# Substitutions in a minibinder against a response regulator receiver domain

The target was a response regulator receiver domain-containing protein from unclassified Hyphomicrobiales.

Target sequence: MAIPSSASSQSAHIMGNVENRTICVVKDDPFLRLESVCLLEEAGFPVAGFASSERALAYVDHHAEEICLVVAELSYPSELTGLQLARRVAAKWPWIKVAAVSDSESCQISENVIVMTRPWLPTELLAHAFKASRGEA

Starting binder sequence: GFEEFYERLKKRLRKYLESKKLKGDDDDDDDDEFDFNISEEDMEKFLKRMEERFKEYEEIFEFLKKN

Backbone model:
């Protein structure tokens, strides 16, 4: 029975990859979503993209230890579900940095959530991704 | 750089559009289902706006090379 080789290979792989780098992108606009996904992948990040808050939350619930950042950009009327997702993720998984895009007037979210207003720059997304992957505030 | 990013994005957008024709699956939300008129023309308009922002993307890719 060759237990040691199987266990060591799988354990090393899991520990090396699970912690810290996956970015969850939640955007209902497919062009903006795929642009963000491609940009983040170009920067070297694993990315999971979703069109709805409900599917993103389910993914986070099952993969939280792999995720460092959740970015939510949903258009009206789903914008409120994006803010609710951001609050929920920040409260339940405090190591996950959360960014939400909102129109400027209703940006009253917890201290743990980064609020970006439209228009935002691709450089802002990348800056948050690098900070989150390094565990920075 | 930008040209490689643009071509990769274009390929993925085309795959997305083809997936909508064949499947209309759970990967896409109900909101996408209601806006299933997403066409190659819409994709081309989006890509053209990206080309107009070429300098911004080039600055990003120069930053990524250094970091």
């Amino acid at each position: 029975m060759a237990i040691p080789s199987s266990a060591s290979s799988q354990s090393a792989h899991i520990m090396g990859n699970v912690e810290n780098r996956t970015i969850c992108v939640v955007k209902d606009d497919p062009f903006l979503r795929l642009e963000s996904v491609c940009l983040l992948e170009e920067a070297g990040f694993p990315v999971a993209g979703f069109a709805s808050s409900e599917r993103a939350l389910a993914y986070v619930d099952h993969h939280a230890e792999e995720i460092c950042l959740v970015v939510a950009e949903l258009s009206y009327p789903s914008e409120l579900t994006g803010l609710q997702l951001a609050r929920r993720v920040a409260a339940k998984w405090p190591w996950i940095k959360v960014a939400a895009v909102s129109d400027s007037e209703s940006c009253q979210i917890s201290e743990n959530v980064i609020v970006m207003t439209r228009p935002w720059l691709p450089t802002e997304l990348l800056a948050h991704a690098f900070k989150a992957s390094r565990g920075e505030a | 750089g930008f040209e490689e990013f643009y071509e990769r994005l274009k390929k993925r957008l085309r795959k997305y559009l083809e997936s909508k024709k064949l499947k209309g699956d759970d990967d896409d939300d109900d909101d996408d289902e209601f806006d299933f008129n997403i066409s190659e023309e819409d994709m081309e308009k989006f890509l053209k706006r990206m080309e107009e922002r070429f300098k911004e993307y080039e600055e990003i890719f120069e930053f990524l090379k250094k970091n």

All structures and binding effects described here were predicted by computation, not measured.

## Trial 1: F5K, R12V and L64Y

With F5K, R12V and L64Y applied, binding was predicted to weaken greatly. In the binder's first helix, F5 had packed against target C38 and L39, while R12 lay on C38 and formed a salt bridge with E41. In its second helix, L64 had touched target A43 and F130. The variant had no reliable pose, and no single substitution could be blamed. The starting design remained the template.

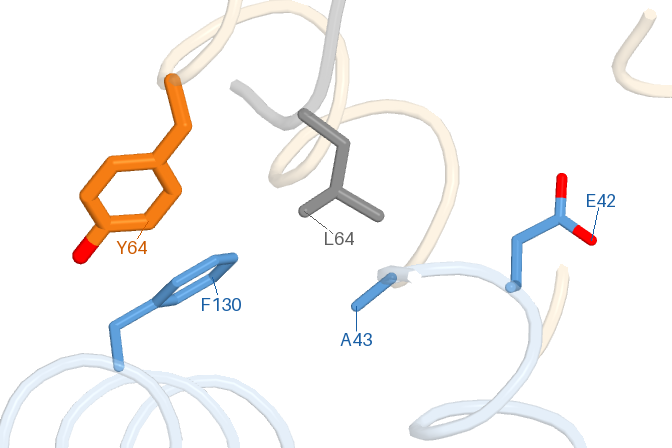
L64Y overlaid on the earlier pose near target E42, A43 and F130, with the old side chain gray, the new one orange and target residues blue. Dashes in these pictures mark polar contacts in a single prediction; only those that persist from model to model count as bonds in the text.

## Trial 2: R12P

According to the prediction, the R12P variant bound far worse than the template. No dependable complex emerged. Proline cannot replace arginine's salt bridge to target E41, and it lacks the backbone NH that a helix needs, so either effect could have been responsible.

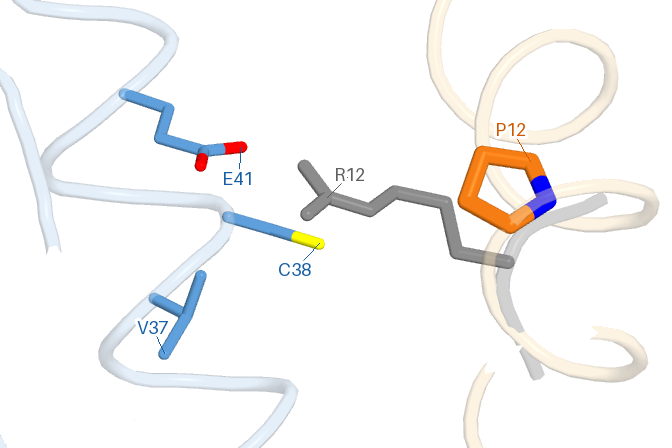
R12P beside target V37, C38 and E41.

## Trial 3: F5L, D32H and Y57K

For the F5L, D32H and Y57K variant, predicted binding deteriorated sharply, leaving the pose uncertain. Binder D32, in the loop, had made no lasting contact. Binder Y57, in the second helix, had hydrogen-bonded to target E35 and packed on P122. Losing that ring, or the F5 ring over target C38 and L39, may have loosened the fit.

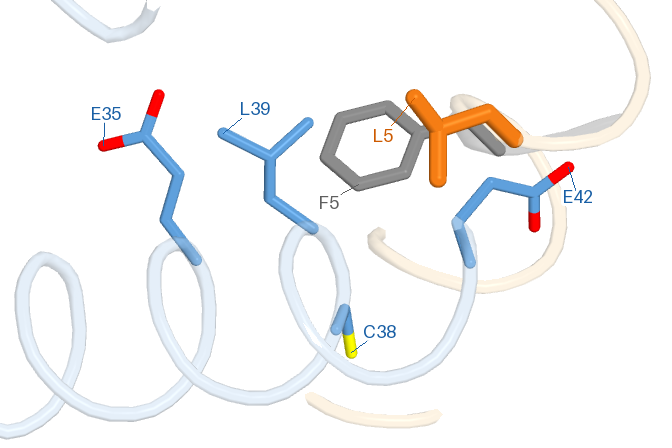
F5L overlaid on the earlier pose near target E35, C38, L39 and E42.

## Trial 4: L9Q, D26R and D29I

The variant carrying L9Q, D26R and D29I showed a large loss in computed affinity and could not be placed reliably. Binder L9 had rested on target L34, E35 and C38, whereas the two loop aspartates had no steady partners. A polar amide may have suited that largely nonpolar patch poorly, although the loop changes could also have mattered.

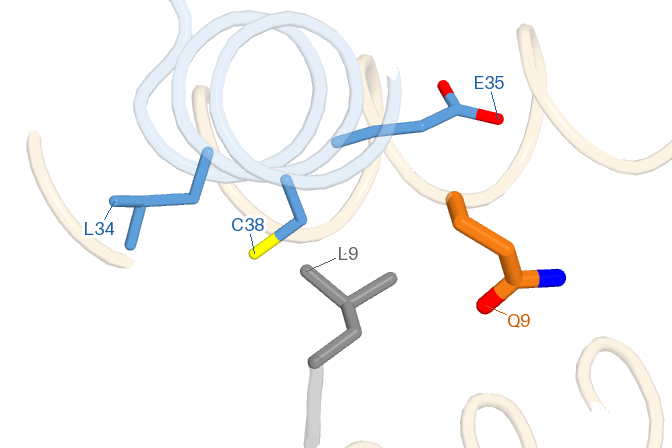
L9Q overlaid on the earlier pose near target L34, E35 and C38.

## Trial 5: D42S, F46H and I60A

In the modelled complex, the D42S, F46H and I60A variant bound more favorably, and it became the template. All three sites lay in the binder's second helix. S42 kept the aspartate's contact with target F31. Binder F46 had packed on target F31 and E35; histidine stayed on F31, reached L32 and hydrogen-bonded to E35, offering a polar ring to a partly charged surface.

Binder I60 had touched target P122, T123 and L126. Alanine retained P122 and made a backbone hydrogen bond to T123, perhaps because the helix could approach more closely. Binder F36 also gained contacts with target D28 and D29, as did binder M50 with E35. The credit belonged to the combination.

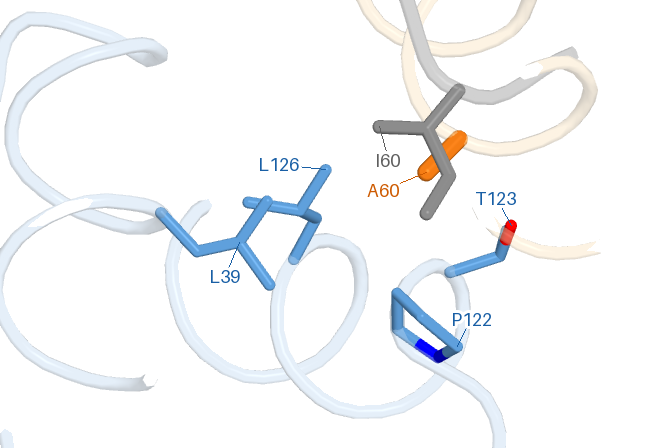
I60A beside target L39, P122, T123 and L126.

## Trial 6: Y57V, E59L and L64F

Edited by Y57V, E59L and L64F, the binder was expected to bind far less strongly and was set aside. No trustworthy pose was found. Valine could not supply Y57's hydrogen bond to target E35, and phenylalanine added bulk where L64 had fitted among target E42, A43, L126 and F130. Binder E59 had only grazed target T123, making it a less obvious suspect.

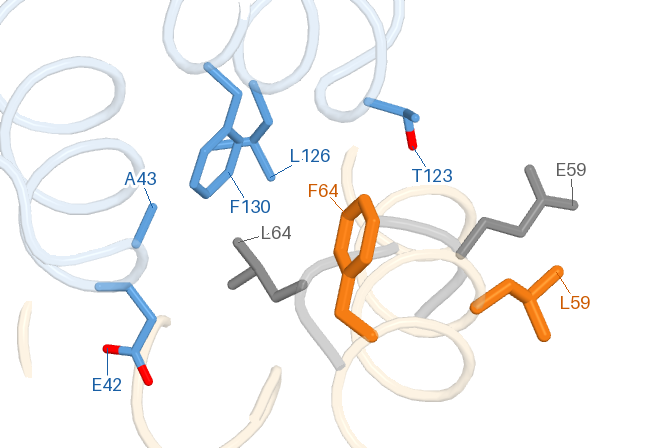
L64F and E59L overlaid on the earlier pose near target E42, A43, T123, L126 and F130.

## Trial 7: L64Y

When L64Y was applied alone, predicted binding weakened greatly. Tyrosine kept only target F130 among the leucine's partners, losing E42, A43 and L126. Binder A60 now packed on target T123 but lost its backbone hydrogen bond there, and binder F36 left target D28 and D29. The ring was probably too large for this site, consistent with the earlier losses in variants aromatic at position 64.

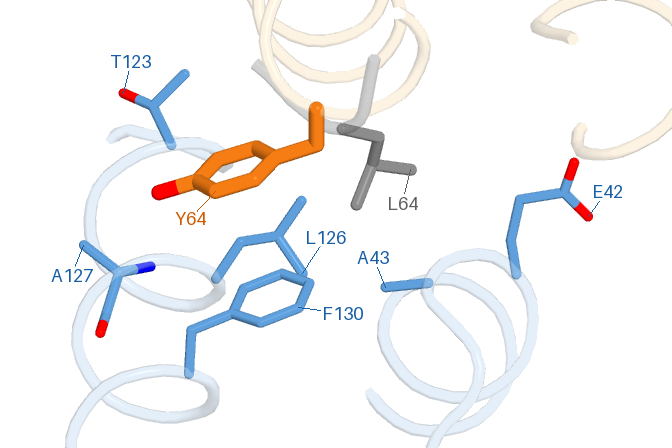
L64Y beside target E42, A43, T123, L126, A127 and F130.

## Trial 8: F36Y, R53L and F61V

The prediction had the F36Y, R53L and F61V variant binding much worse than the template, with no credible pose. In the binder's loop, F36 had packed on target D28, D29 and P30. In its second helix, R53 had hydrogen-bonded to the backbone of target W120, and F61 had lain against E42. Leucine cannot make that bond and valine has less reach than phenylalanine, but the effects were not separated.

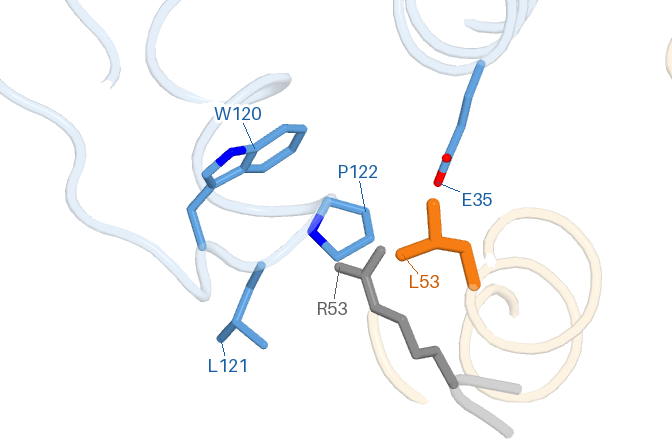
R53L overlaid on the earlier pose near target E35, W120, L121 and P122.

## Trial 9: L64A

For the L64A variant, predicted binding improved, and the substitution joined the template. Alanine still touched target A43 and F130, though no longer E42 or L126. Binder A60 gained packing on target T123, and the backbone of binder G1 hydrogen-bonded to target E42. Against this, binder Y16 lost target L34, binder H46 lost L32, and binder E4 came near the like-charged target E42. Together with L64Y, the result suggested that a small side chain let the helix seat better.

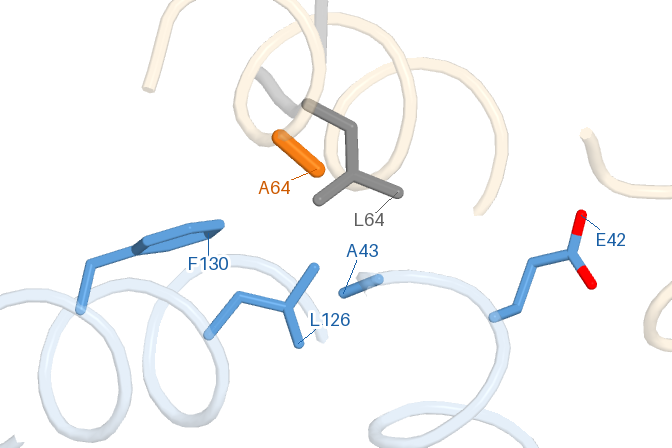
L64A beside target E42, A43, L126 and F130.

## Trial 10: M43A

Variant M43A showed essentially no change in computed affinity and was not retained. Alanine in the binder's second helix touched target F31 just as methionine had, so the longer side chain apparently added little.

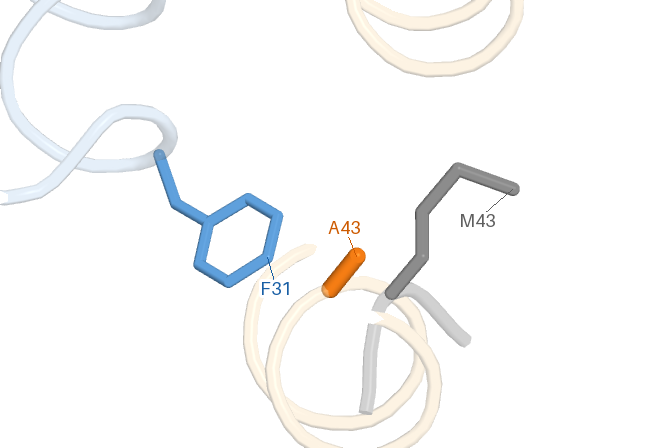
M43A beside target F31.

## Trial 11: E4R

In the computed complex, the E4R variant bound more favorably and became the template. Near the start of the binder's first helix, E4 had placed a negative charge close to target E42. Arginine packed against that glutamate and formed a salt bridge with it. Turning repulsion into attraction was the likely source of the gain.

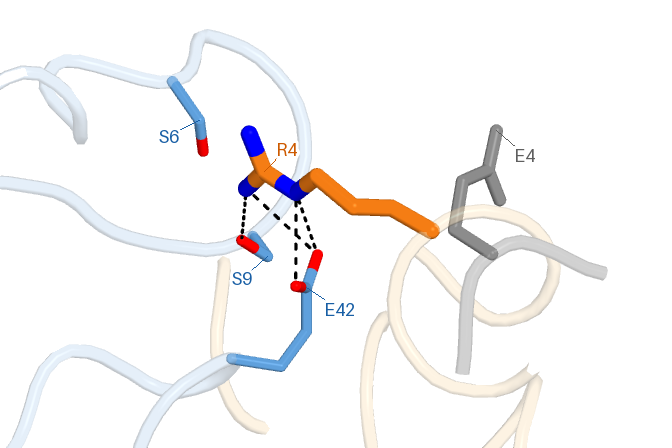
E4R beside target S6, S9 and E42.

## Trial 12: F34Q

With the F34Q substitution, the binder was expected to bind about as strongly as before. Neither side chain at this loop position made a persistent contact with the target, which probably explained the indifference. The template kept F34.

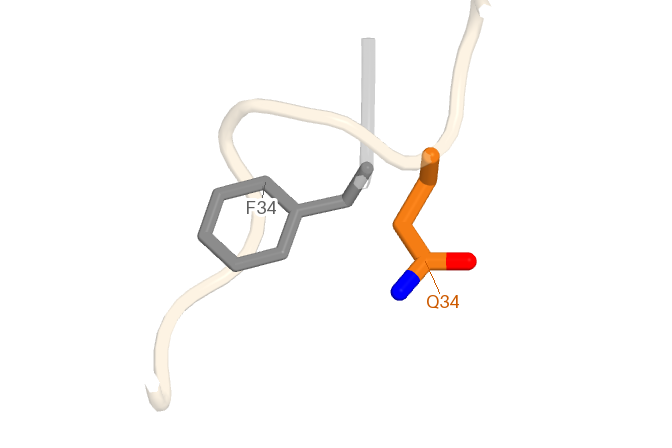
F34Q, with no target residue near enough to be drawn.

## Trial 13: L9A

When L9A was applied, predicted binding stayed about the same, and the template kept leucine. Alanine held on to target C38 but gave up L34 and E35. Elsewhere, binder Y57 gained target L39 while binder A64 lost A43. Leucine's full bulk thus seemed dispensable, so any harm from the earlier L9Q would more plausibly have come from polarity.

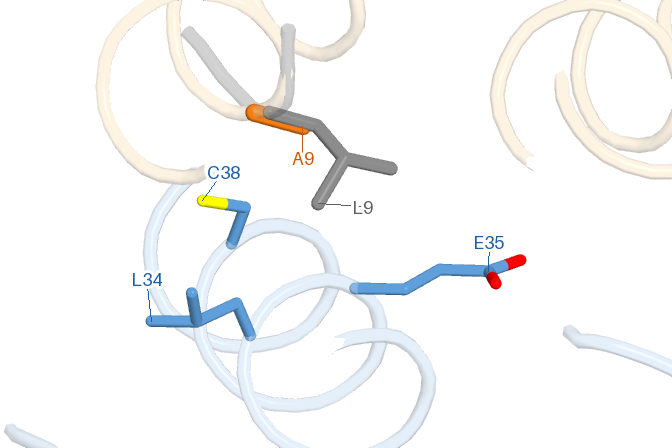
L9A beside target L34, E35 and C38.

## Trial 14: F5M, L13M and N67Q

According to the prediction, the F5M, L13M and N67Q variant bound better, and it became the template. Binder M5 preserved the phenylalanine's contacts with target C38, L39 and E42. Binder M13, also in the first helix, kept target F31 but lost L34. At the binder's C-terminus, Q67 retained the asparagine's packing on target F130 and a hydrogen bond to R134, but not the backbone bond to that residue.

Binder L17 gained target F31, and binder H46 regained packing on L32 and its hydrogen bond to E35. Binder F63 and A64 lost target F130 and A43, respectively. Flexible methionines may have eased the fit, but these mixed changes did not clearly explain the gain.

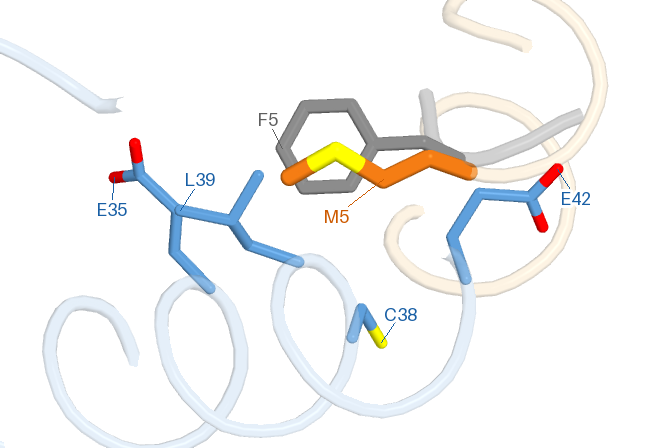
F5M beside target E35, C38, L39 and E42.

## Trial 15: R12K, E56V and F63D

For the R12K, E56V and F63D variant, predicted binding deteriorated severely, and no reliable pose remained. Binder R12 had packed on target L34 and C38 and paired with E41; lysine kept the charge but not the broad guanidinium group. In the binder's second helix, E56 had touched target L121 and P122, and F63 had covered T123, L126 and A127. A carboxylate on that mostly nonpolar patch was a plausible cause, though it was not tested alone.

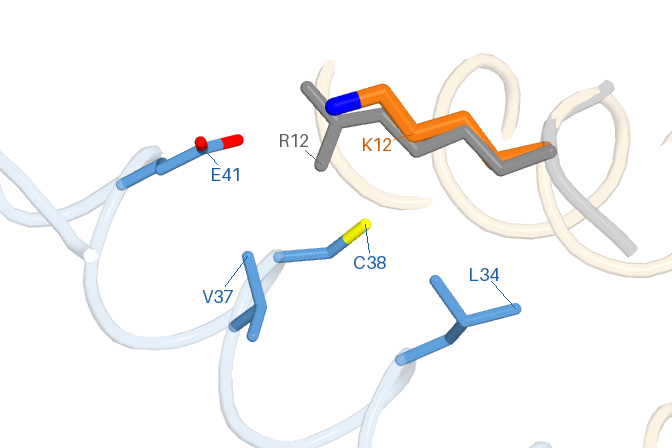
R12K overlaid on the earlier pose near target L34, V37, C38 and E41.

## Trial 16: M50V

Variant M50V gave about the same computed affinity and was not adopted. Valine in the binder's second helix packed on target E35, as methionine had. Binder R53 gained packing on target P122, and binder Y57 on E35 and L39, without evident benefit.

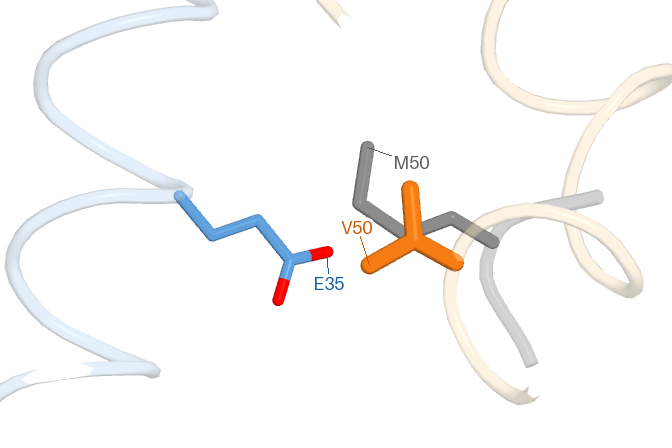
M50V beside target E35.

## The final design and what the target favored

The best design was the template from trial 14, carrying E4R, F5M, L13M, D42S, F46H, I60A, L64A and N67Q. It had a confidently modelled interface and was predicted to bind far better than the starting design.

Final binder sequence: GFERMYERLKKRMRKYLESKKLKGDDDDDDDDEFDFNISEESMEKHLKRMEERFKEYEEAFEFAKKQ

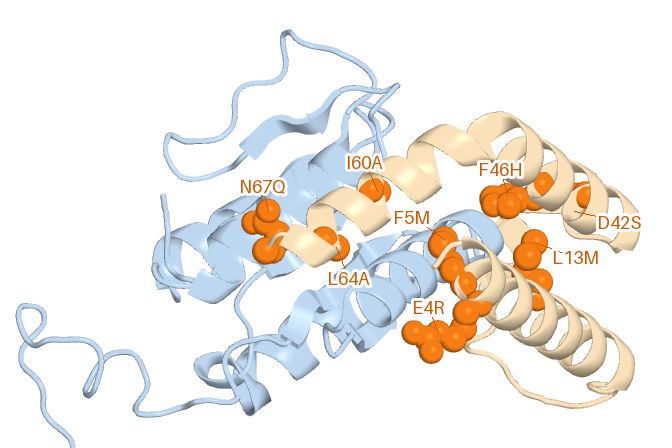
The final complex, with the target pale blue, the binder pale orange and side chains that differ from the start shown as orange spheres.

The predictions favored positive charge opposite the target's acidic side chains, with binder R4 and R8 pairing with E42 and binder R12 with E41. Nonpolar residues at binder positions 5, 9, 13 and 17 covered target F31, L34, C38 and L39, although alanine sufficed at position 9, as it did at 43. Target E35 was met by hydrogen-bonding rings, binder H46 and Y57.

Against the target surface from P122 to F130, the predictions favored a small residue at binder position 64, with A60, F63 and Q67 completing the contact. The clearest things to avoid were tyrosine at binder position 64, proline at 12 and a negative charge at 4. Replacing binder Y57 or putting charged or polar groups at positions 5, 9 or 63 also looked unfavorable, but that evidence came only from combined substitutions.